# Tuning an antibody Fv against an Actinomycetes sulfurtransferase

The target is a sulfurtransferase from Actinomycetes.

Target sequence: RALRGADEVGAGNAVVLDARAAGRYSGEHVLPTDIRSGHIPGARSAPWSENLTPDGTFLPADQLRARYRGLGVEDGADTVVYCGSGVTACHDLLALEHAGITGAALYPGSWSAWSADPSRRVATGEEPG

Starting Fv, numbered sequentially along each chain: VH: EVQLVESGGGLVQPGGSLRLSCAASGLLSIKDEMRWVRQAPGKGLEWVSLILSKDFIAYADSVKGRFIISRHNSKNILYLQMNSLRAEDTAVYFCARDNFETLSHVWGQGTAVTVSA VL: DIQLTQSPSFLSASVGDRVTITCRASQGVYTSLAWYQQKPGRAPKLLIYAASFLESGVPSRFSGSGSGTVFTLTISSLQPEDFATYYCQQSAFLPYTFGQGTKLEIK

Backbone model:
């Protein structure tokens, strides 16, 4: 699985997707582990659970493709996914492949590493910022 | 508070099959990560399998191709179908639930499986 | 696979002692490391998640620290109920892995 570091994510050259729940992205839902709340500046909210039908299978491939295209994901462009500190970013990576979008990478440090570094800016609210 | 209770363990001969169940006392969310962990007598903990969704399932190499994890959220049940059992599968099997959005972490008390000729 | 190696594997200590257990990962796991306590015949009990955060209901004498490849669990003043086996577990990469365990016994 392709990986990206914080400097590559911070450079602003990739589409960055936040796999966490929307309330975590906006900063409305704060967990005890959140040193700072919000999302990586420029990241788009792409909750991994929204890739699923109610019975827990992926949405049809064309629906997933439309969803990711609406978030700015393009064929051949760099896309990087992160989450809190678990493996849920990998669910978005699988959904991207199911939608026919290949080559997406993981930022494994994710929100926990980014938000813990005081030199990194954070954003809040619904906008990528 | 969700509680987990495992069942279905027992004595089985090598090559046999068992299905373990993990019943939850509360509603399981599609956002819950469910997993199985085992512990052989006198040994440490070994991760066995995980399910996040029907399309996101992982297994330890030692059980790939023989064990099948599944979940039925409407029934609040997690299963582990164990086929082609070997003596080295002898262990207490625990189910566990993690939700990283709420930081809820729950373990069951285990069910014993003995594979012996 | 990421190997977790605990030091020491066995520890003898007295009530009131400060004890420290180390978990070393074969590659970086960020802060995705948990500590578990297990008594004979019982399920593992989560003590510390995300390297340093105390699980609800766990006494404050337990603490965790570290990131990357080296992590520690510290018990500041050992109590009779703390004699158990302790495991670290990483959840940064599949397959999830556990350390081999540290058995803490009364001196």
């Amino acid at each position: 699985r392709a990986l990206r570091g914080a400097d590559e994510v911070g450079a602003g050259n990739a589409v960055v997707l936040d796999a966490r729940a929307a309330g975590r992205y906006s900063g409305e839902h704060v967990l005890p582990t959140d040193i700072r709340s919000g999302h990586i500046p420029g990241a788009r909210s792409a909750p991994w659970s929204e890739n699923l039908t109610p019975d827990g299978t992926f949405l049809p491939a064309d629906q997933l493709r439309a969803r990711y295209r609406g978030l700015g994901v393009e064929d051949g462009a760099d896309t990087v996914v992160y989450c809190g500190s678990g493996v849920t970013a990998c669910h978005d990576l699988l959904a991207l492949e199911h939608a026919g979008i290949t080559g997406a990478a993981l930022y494994p440090g994710s929100w926990s590493a980014w938000s813990a570094d005081p030199s990194r800016r954070v954003a809040t609210g619904e906008e990528p910022g | 508070e969700v509680q987990l209770v495992e069942s279905g363990g027992g004595l089985v001969q090598p090559g046999g099959s068992l299905r373990l169940s993990c019943a939850a006392s509360g509603l399981l969310s599609i956002k819950d990560e469910m997993r199985w962990v085992r512990q052989a007598p006198g040994k440490g903990l070994e991760w066995v399998s995980l399910i996040l969704s029907k399309d996101f399932i992982a297994y330890a190499d030692s059980v790939k191709g023989r064990f099948i994890i599944s979940r039925h959220n409407s029934k609040n049940i997690l299963y582990l179908q164990m086929n082609s059992l070997r003596a080295e599968d002898t262990a207490v099997y625990f189910c566990a639930r993690d939700n990283f959005e709420t930081l809820s972490h729950v373990w069951g008390q285990g069910t014993a499986v003995t594979v012996s000729a | 696979d990421i190997q977790l190696t605990q030091s020491p594997s066995f520890l003898s200590a007295s009530v009131g002692d400060r004890v420290t257990i180390t978990c070393r990962a074969s590659q970086g796991v960020y802060t995705s490391l948990a500590w578990y306590q297990q008594k004979p015949g019982r399920a593992p009990k989560l003590l510390i998640y995300a390297a340093s955060f105390l699980e609800s209901g766990v006494p404050s004498r337990f603490s965790g620290s570290g990131s990357g490849t080296v992590f520690t669990l510290t018990i500041s003043s050992l109590q009779p109920e703390d004699f158990a086996t302790y495991y670290c577990q990483q959840s940064a990469f599949l397959p999830y892995t556990f350390g081999q365990g540290t058995k803490l016994e009364i001196k």

All structures and binding effects here are model predictions, and experiments could show something different.

## CDR-H3 and CDR-L3

The first mutant carries heavy E101W. In the parent sequence, this CDR-H3 glutamate rests against target Ala21 and forms a salt bridge with target Arg24. Predicted affinity falls sharply, and the model cannot place the antibody with confidence. Tryptophan removes a charge and adds a large, rigid ring, which may not fit here.

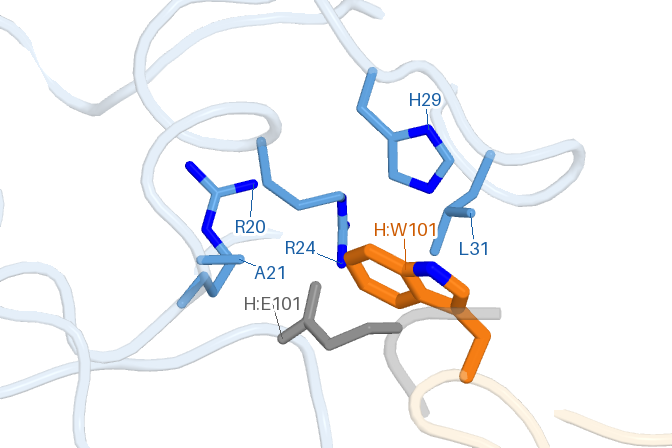
Heavy E101W overlaid on the parent's pose near target Ala21 and Arg24, with the old side chain in gray, the new one in orange and target residues in blue. These views use one predicted model apiece and draw its polar contacts as dashes; some don't hold up in repeat predictions, and the text doesn't count them.

Heavy S104D changes a CDR-H3 serine that has no consistent contact with the target. The edit is predicted to be neutral and is not kept. Aspartate finds no lasting partner either, so the added charge probably has little to act on.

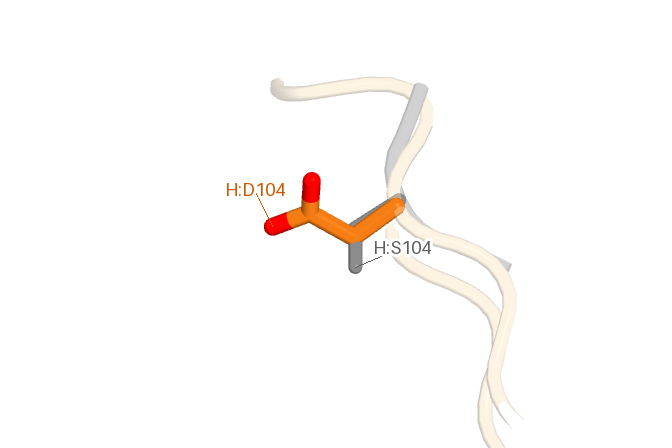
Heavy S104D, with no target residue near enough to draw.

Heavy E101D shortens the glutamate that pairs with target Arg24 by one carbon. The modelled interaction stays about as strong, and the glutamate remains. Asp101 only grazes target Ala21 and Leu31, without the salt bridge. That ion pair thus seems dispensable, which makes bulk the likelier problem with tryptophan.

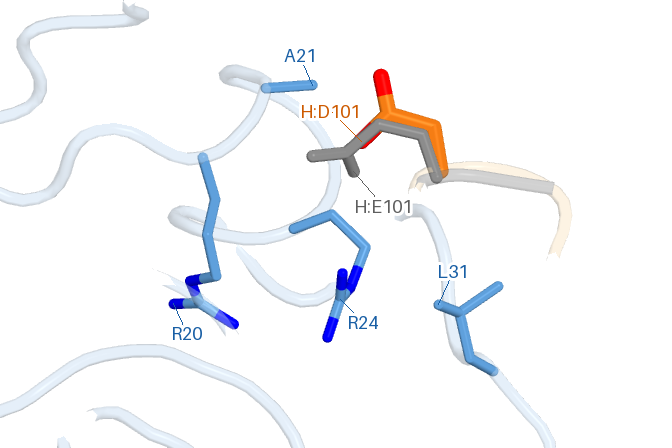
Heavy E101D beside target Arg20, Ala21, Arg24 and Leu31.

Light Y96F removes the hydroxyl from a CDR-L3 tyrosine lying against target Val87. Predicted affinity holds steady, so the parent sequence is unchanged. Phenylalanine covers the same valine, suggesting that the ring supplies the contact and the hydroxyl adds little.

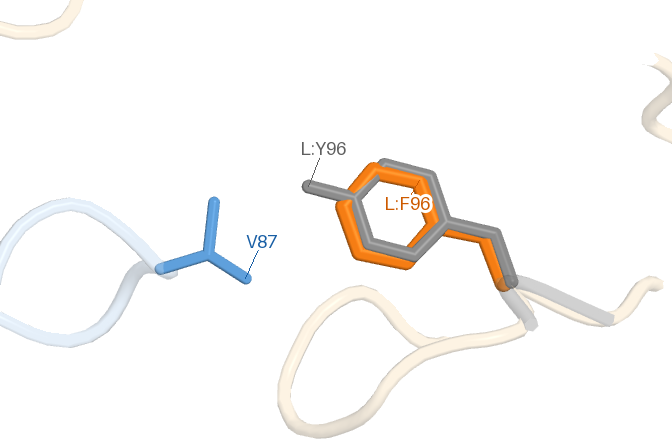
Light Y96F next to target Val87.

## CDR-H2 and the other contact loops

The next mutant combines heavy L52F/L103K with light Y30L. Heavy Leu52, in CDR-H2, nestles against target Trp48, Thr88 and His91. Heavy Leu103, in CDR-H3, meets target Leu31 and Pro32, while light Tyr30, in CDR-L1, covers target Pro108 and Gly109.

The combination is predicted to be strongly deleterious, yields no reliable binding geometry and is dropped. Phenylalanine could crowd the helical residues, lysine brings charge to a nonpolar patch, and leucine lacks tyrosine's flat face. Any of these could be responsible.

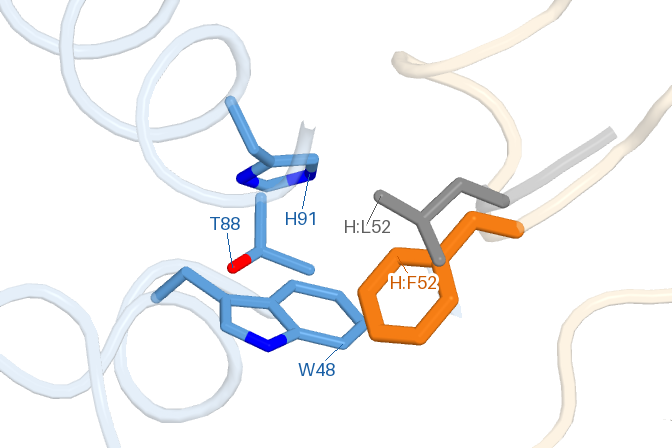
Heavy L52F overlaid on the parent's pose, with target Trp48, Thr88 and His91.

Heavy I30R replaces a CDR-H1 isoleucine that brushes target Trp48, Ser49, Leu52 and Pro54. The predicted effect is neutral, and isoleucine stays. Arginine forms a hydrogen bond to the backbone of target Thr53, but this may only repay the cost of taking a charged, flexible side chain out of water.

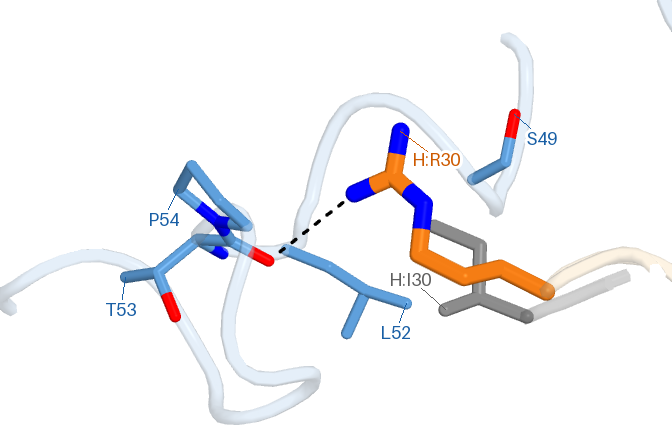
Heavy I30R near target Ser49, Leu52, Thr53 and Pro54.

Heavy S53R/D55P is tested together with light S32K. In CDR-H2, Ser53 touches target Leu52 and hydrogen-bonds to target His91, while Asp55 lies against target Phe58 and bonds to its backbone. Light Ser32, in CDR-L1, bonds to the backbone of target Ser85.

The modelled interaction gets much weaker, with no dependable placement of the antibody, and the parent sequence stands. Long cationic side chains may not fit where serines sat, and proline both lacks aspartate's hydrogen-bonding groups and constrains the loop. Their individual effects cannot be separated.

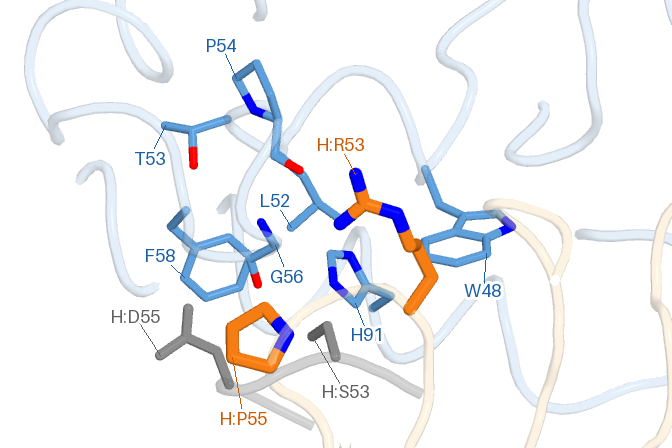
Heavy S53R/D55P overlaid on the parent's pose, near target Leu52, Phe58 and His91.

## Around target Ser85 and Ser49

Light A92N alters a CDR-L3 alanine in only glancing contact with target Val87. Predicted affinity rises, and this mutant becomes the parent sequence. Asn92 reaches toward target Ser85 and Pro108 as well as Val87, though all these contacts are faint. An amide could suit the backbone groups of these loops, but the contacts at this stage do not explain the gain.

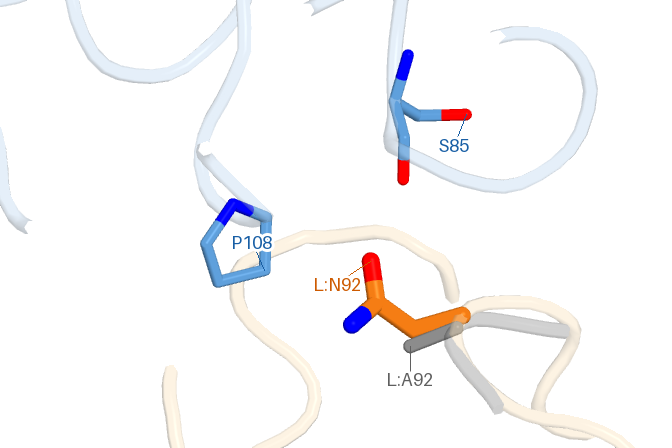
Light A92N with target Ser85 and Pro108.

Heavy K31E reverses the charge of a CDR-H1 residue that leans on target Trp48 and Ser49. There is no appreciable change in predicted affinity, so lysine is retained. Glutamate preserves the packing and adds a hydrogen bond to target Ser49. The sign of the charge seems to matter little, perhaps because both side chains pack through their carbon stems.

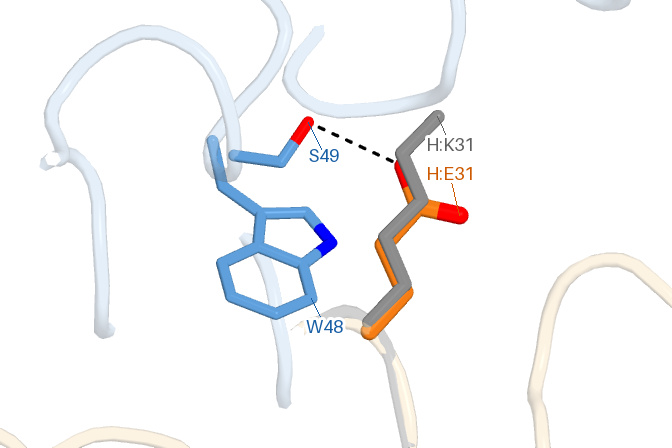
Heavy K31E beside target Trp48 and Ser49.

Another mutant joins heavy E101N to light S32R/S91N. In the current parent, heavy Glu101 touches target Ala21 and uses its own backbone to bond to target His29. Light Ser32 skims target Ser85, and light Ser91, in CDR-L3, skims target Val87.

Predicted affinity falls steeply, the model settles on no trustworthy complex, and the edits are discarded. This is the second mutant to fare this way with a long cationic residue at light 32. Crowding there is plausible but unproven, since both mutants carry other edits.

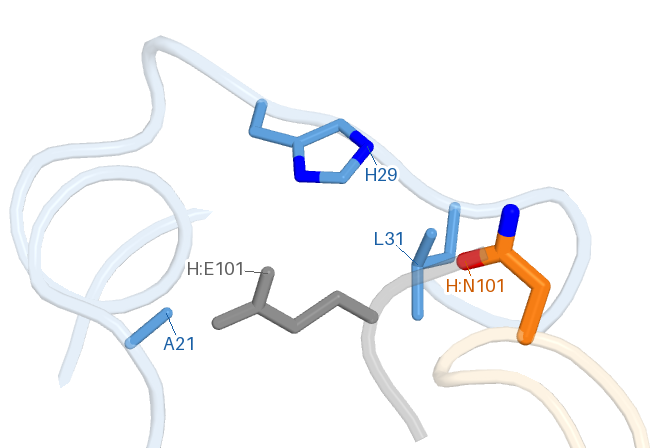
Heavy E101N overlaid on the parent's pose, with target Ala21, His29 and Leu31.

## CDR-H3 and CDR-H1

Heavy F100E swaps an aromatic ring for a carboxylate in CDR-H3, where Phe100 rests on target Thr88. The modelled interaction gets stronger, and the edit joins light A92N in the parent sequence. Glu100 hydrogen-bonds to target Thr88 and to the backbone of target Gly84.

Backbone NH groups and hydroxyls are good partners for a carboxylate, whereas a phenyl ring offers them little. The likely lesson is that a residue can pack against a site while leaving its polar groups unsatisfied.

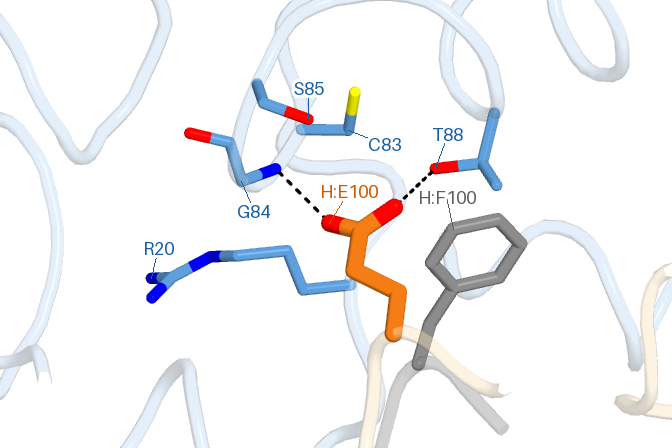
Heavy F100E among target Arg20, Cys83, Gly84, Ser85 and Thr88.

Heavy I30R is tried again in this new background, where Ile30 sits against target Leu52. Once more it is predicted to be neutral and is left out. Arginine keeps the leucine contact and now bonds to the backbone of target Ser49. Its change of partner suggests a mobile side chain with no strongly preferred anchor.

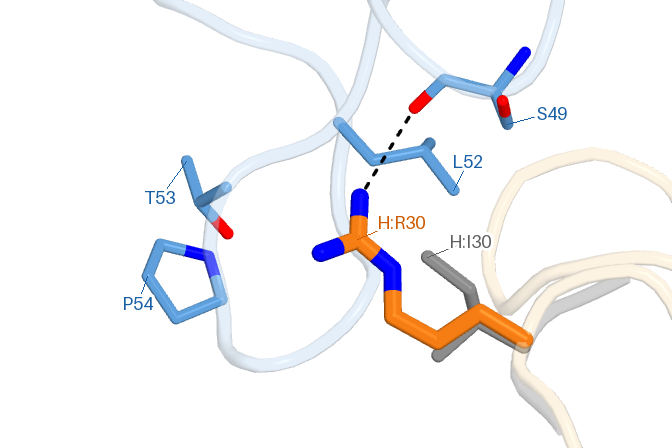
Heavy I30R with target Ser49, Leu52, Thr53 and Pro54.

Heavy E101D also returns. Here Glu101 packs against target Ala21, bonds to its backbone and pairs with target Arg24. Predicted affinity is essentially unchanged, and glutamate stays.

This time aspartate keeps the salt bridge, and its backbone bonds to target His29. Heavy Glu100 gains packing on target Thr88 but loses its bond to target Gly84, while light Asn92 gains bonds to the backbone of target Ser85 and Pro108. These shifts may roughly cancel.

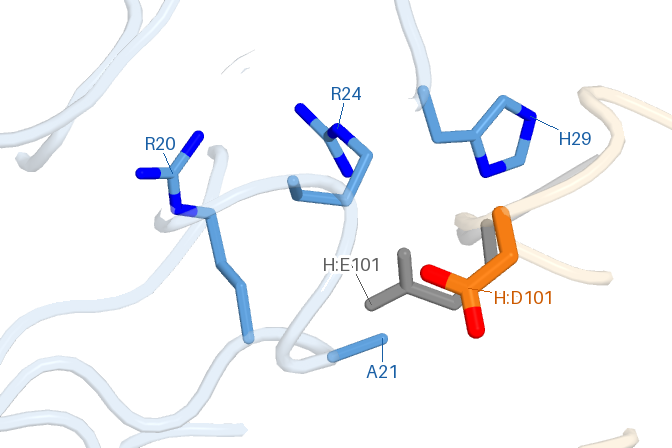
Heavy E101D near target Arg20, Ala21, Arg24 and His29.

Heavy I30R/K31E/D98S brings two familiar edits together with a new one. Ile30 contacts target Leu52, Lys31 contacts target Trp48 and Ser49, and Asp98, in CDR-H3, has no stable target partner. The set is predicted to be beneficial, and all three enter the parent sequence.

Arg30 and Glu31 retain the earlier packing, and each hydrogen-bonds to target Ser49, the arginine through the target's backbone. Ser98 still makes no steady contact, and heavy Phe56 loses touch with target Val87. The two CDR-H1 edits, each neutral alone, may cooperate, or removing the charge at 98 may help CDR-H3 indirectly. No mutant distinguishes these possibilities.

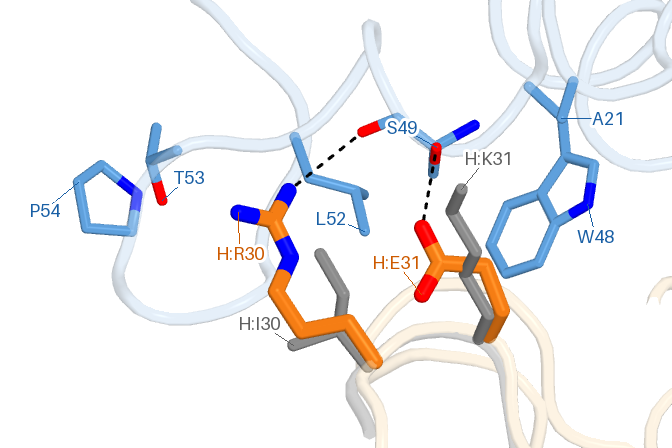
Heavy I30R/K31E beside target Trp48, Ser49 and Leu52.

Heavy R30A is paired with light F53H/S91F. Heavy Arg30 engages target Ser49 and Leu52, light Phe53 in CDR-L2 rests on target Thr33, and light Ser91 lightly touches target Ser85, Gly86 and Val87. A large fall in predicted affinity follows, and none of the edits is kept.

Ala30 loses arginine's contacts and merely grazes target Trp48. His53 still meets target Thr33, Phe91 gains no firm packing despite its size, and heavy Phe56 regains target Val87. The lost CDR-H1 contacts may contribute, but the contacts alone do not account for so large a drop.

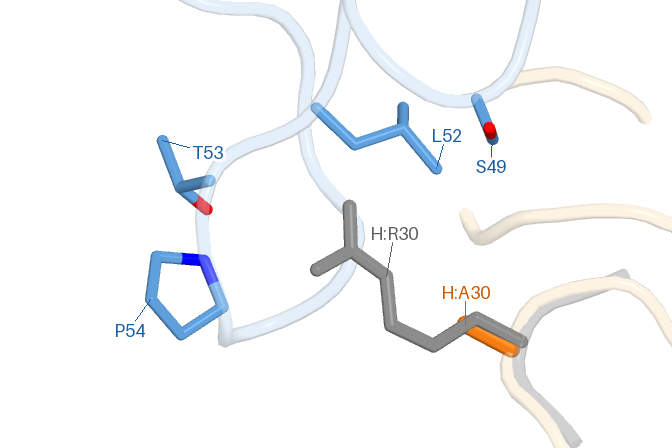
Heavy R30A near target Ser49, Leu52, Thr53 and Pro54.

## The whole interface

The best design carries heavy I30R/K31E/D98S/F100E and light A92N. Its predicted affinity is far above that of the starting Fv, and its interface is modelled with confidence.

Final sequence: VH: EVQLVESGGGLVQPGGSLRLSCAASGLLSREDEMRWVRQAPGKGLEWVSLILSKDFIAYADSVKGRFIISRHNSKNILYLQMNSLRAEDTAVYFCARSNEETLSHVWGQGTAVTVSA VL: DIQLTQSPSFLSASVGDRVTITCRASQGVYTSLAWYQQKPGRAPKLLIYAASFLESGVPSRFSGSGSGTVFTLTISSLQPEDFATYYCQQSNFLPYTFGQGTKLEIK

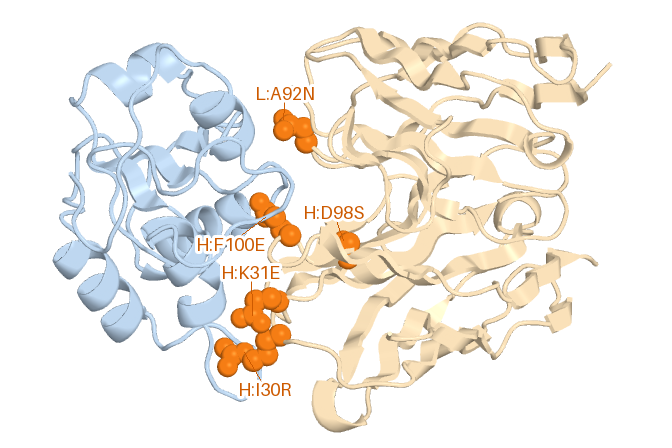
The whole final complex, with the target in pale blue, the binder in pale orange and side chains that differ from the start as orange spheres.

The predictions favor polar partners for the target loop around Gly84 and Ser85, supported by the two edits that help on their own. In the final model, heavy Glu100 bonds to the backbone of both residues and to target Thr88. Light Asn92 bonds to the backbone of target Ser85 and Pro108.

Around this loop, the models favor keeping nonpolar packing. Heavy Leu52 and Phe56 flank target His91, heavy Leu103 covers target Leu31 to Thr33, and light Tyr30 and Phe93 meet target Pro108. Either tyrosine or phenylalanine serves at light 96 against target Val87. Short polar side chains at heavy 53 and 55 and light 32 add hydrogen bonds, though these positions are only tested in combinations.

Either acidic residue suits heavy 101 near target Arg24. Arginine and glutamate at heavy 30 and 31 suit target Ser49, with a predicted benefit seen only together and alongside heavy D98S.

The predictions argue against tryptophan at heavy 101. More tentatively, they discourage larger residues at heavy 52 and 53 or light 32 and 91, proline at heavy 55, and lysine at heavy 103, since each appears only in combinations with much weaker predicted binding.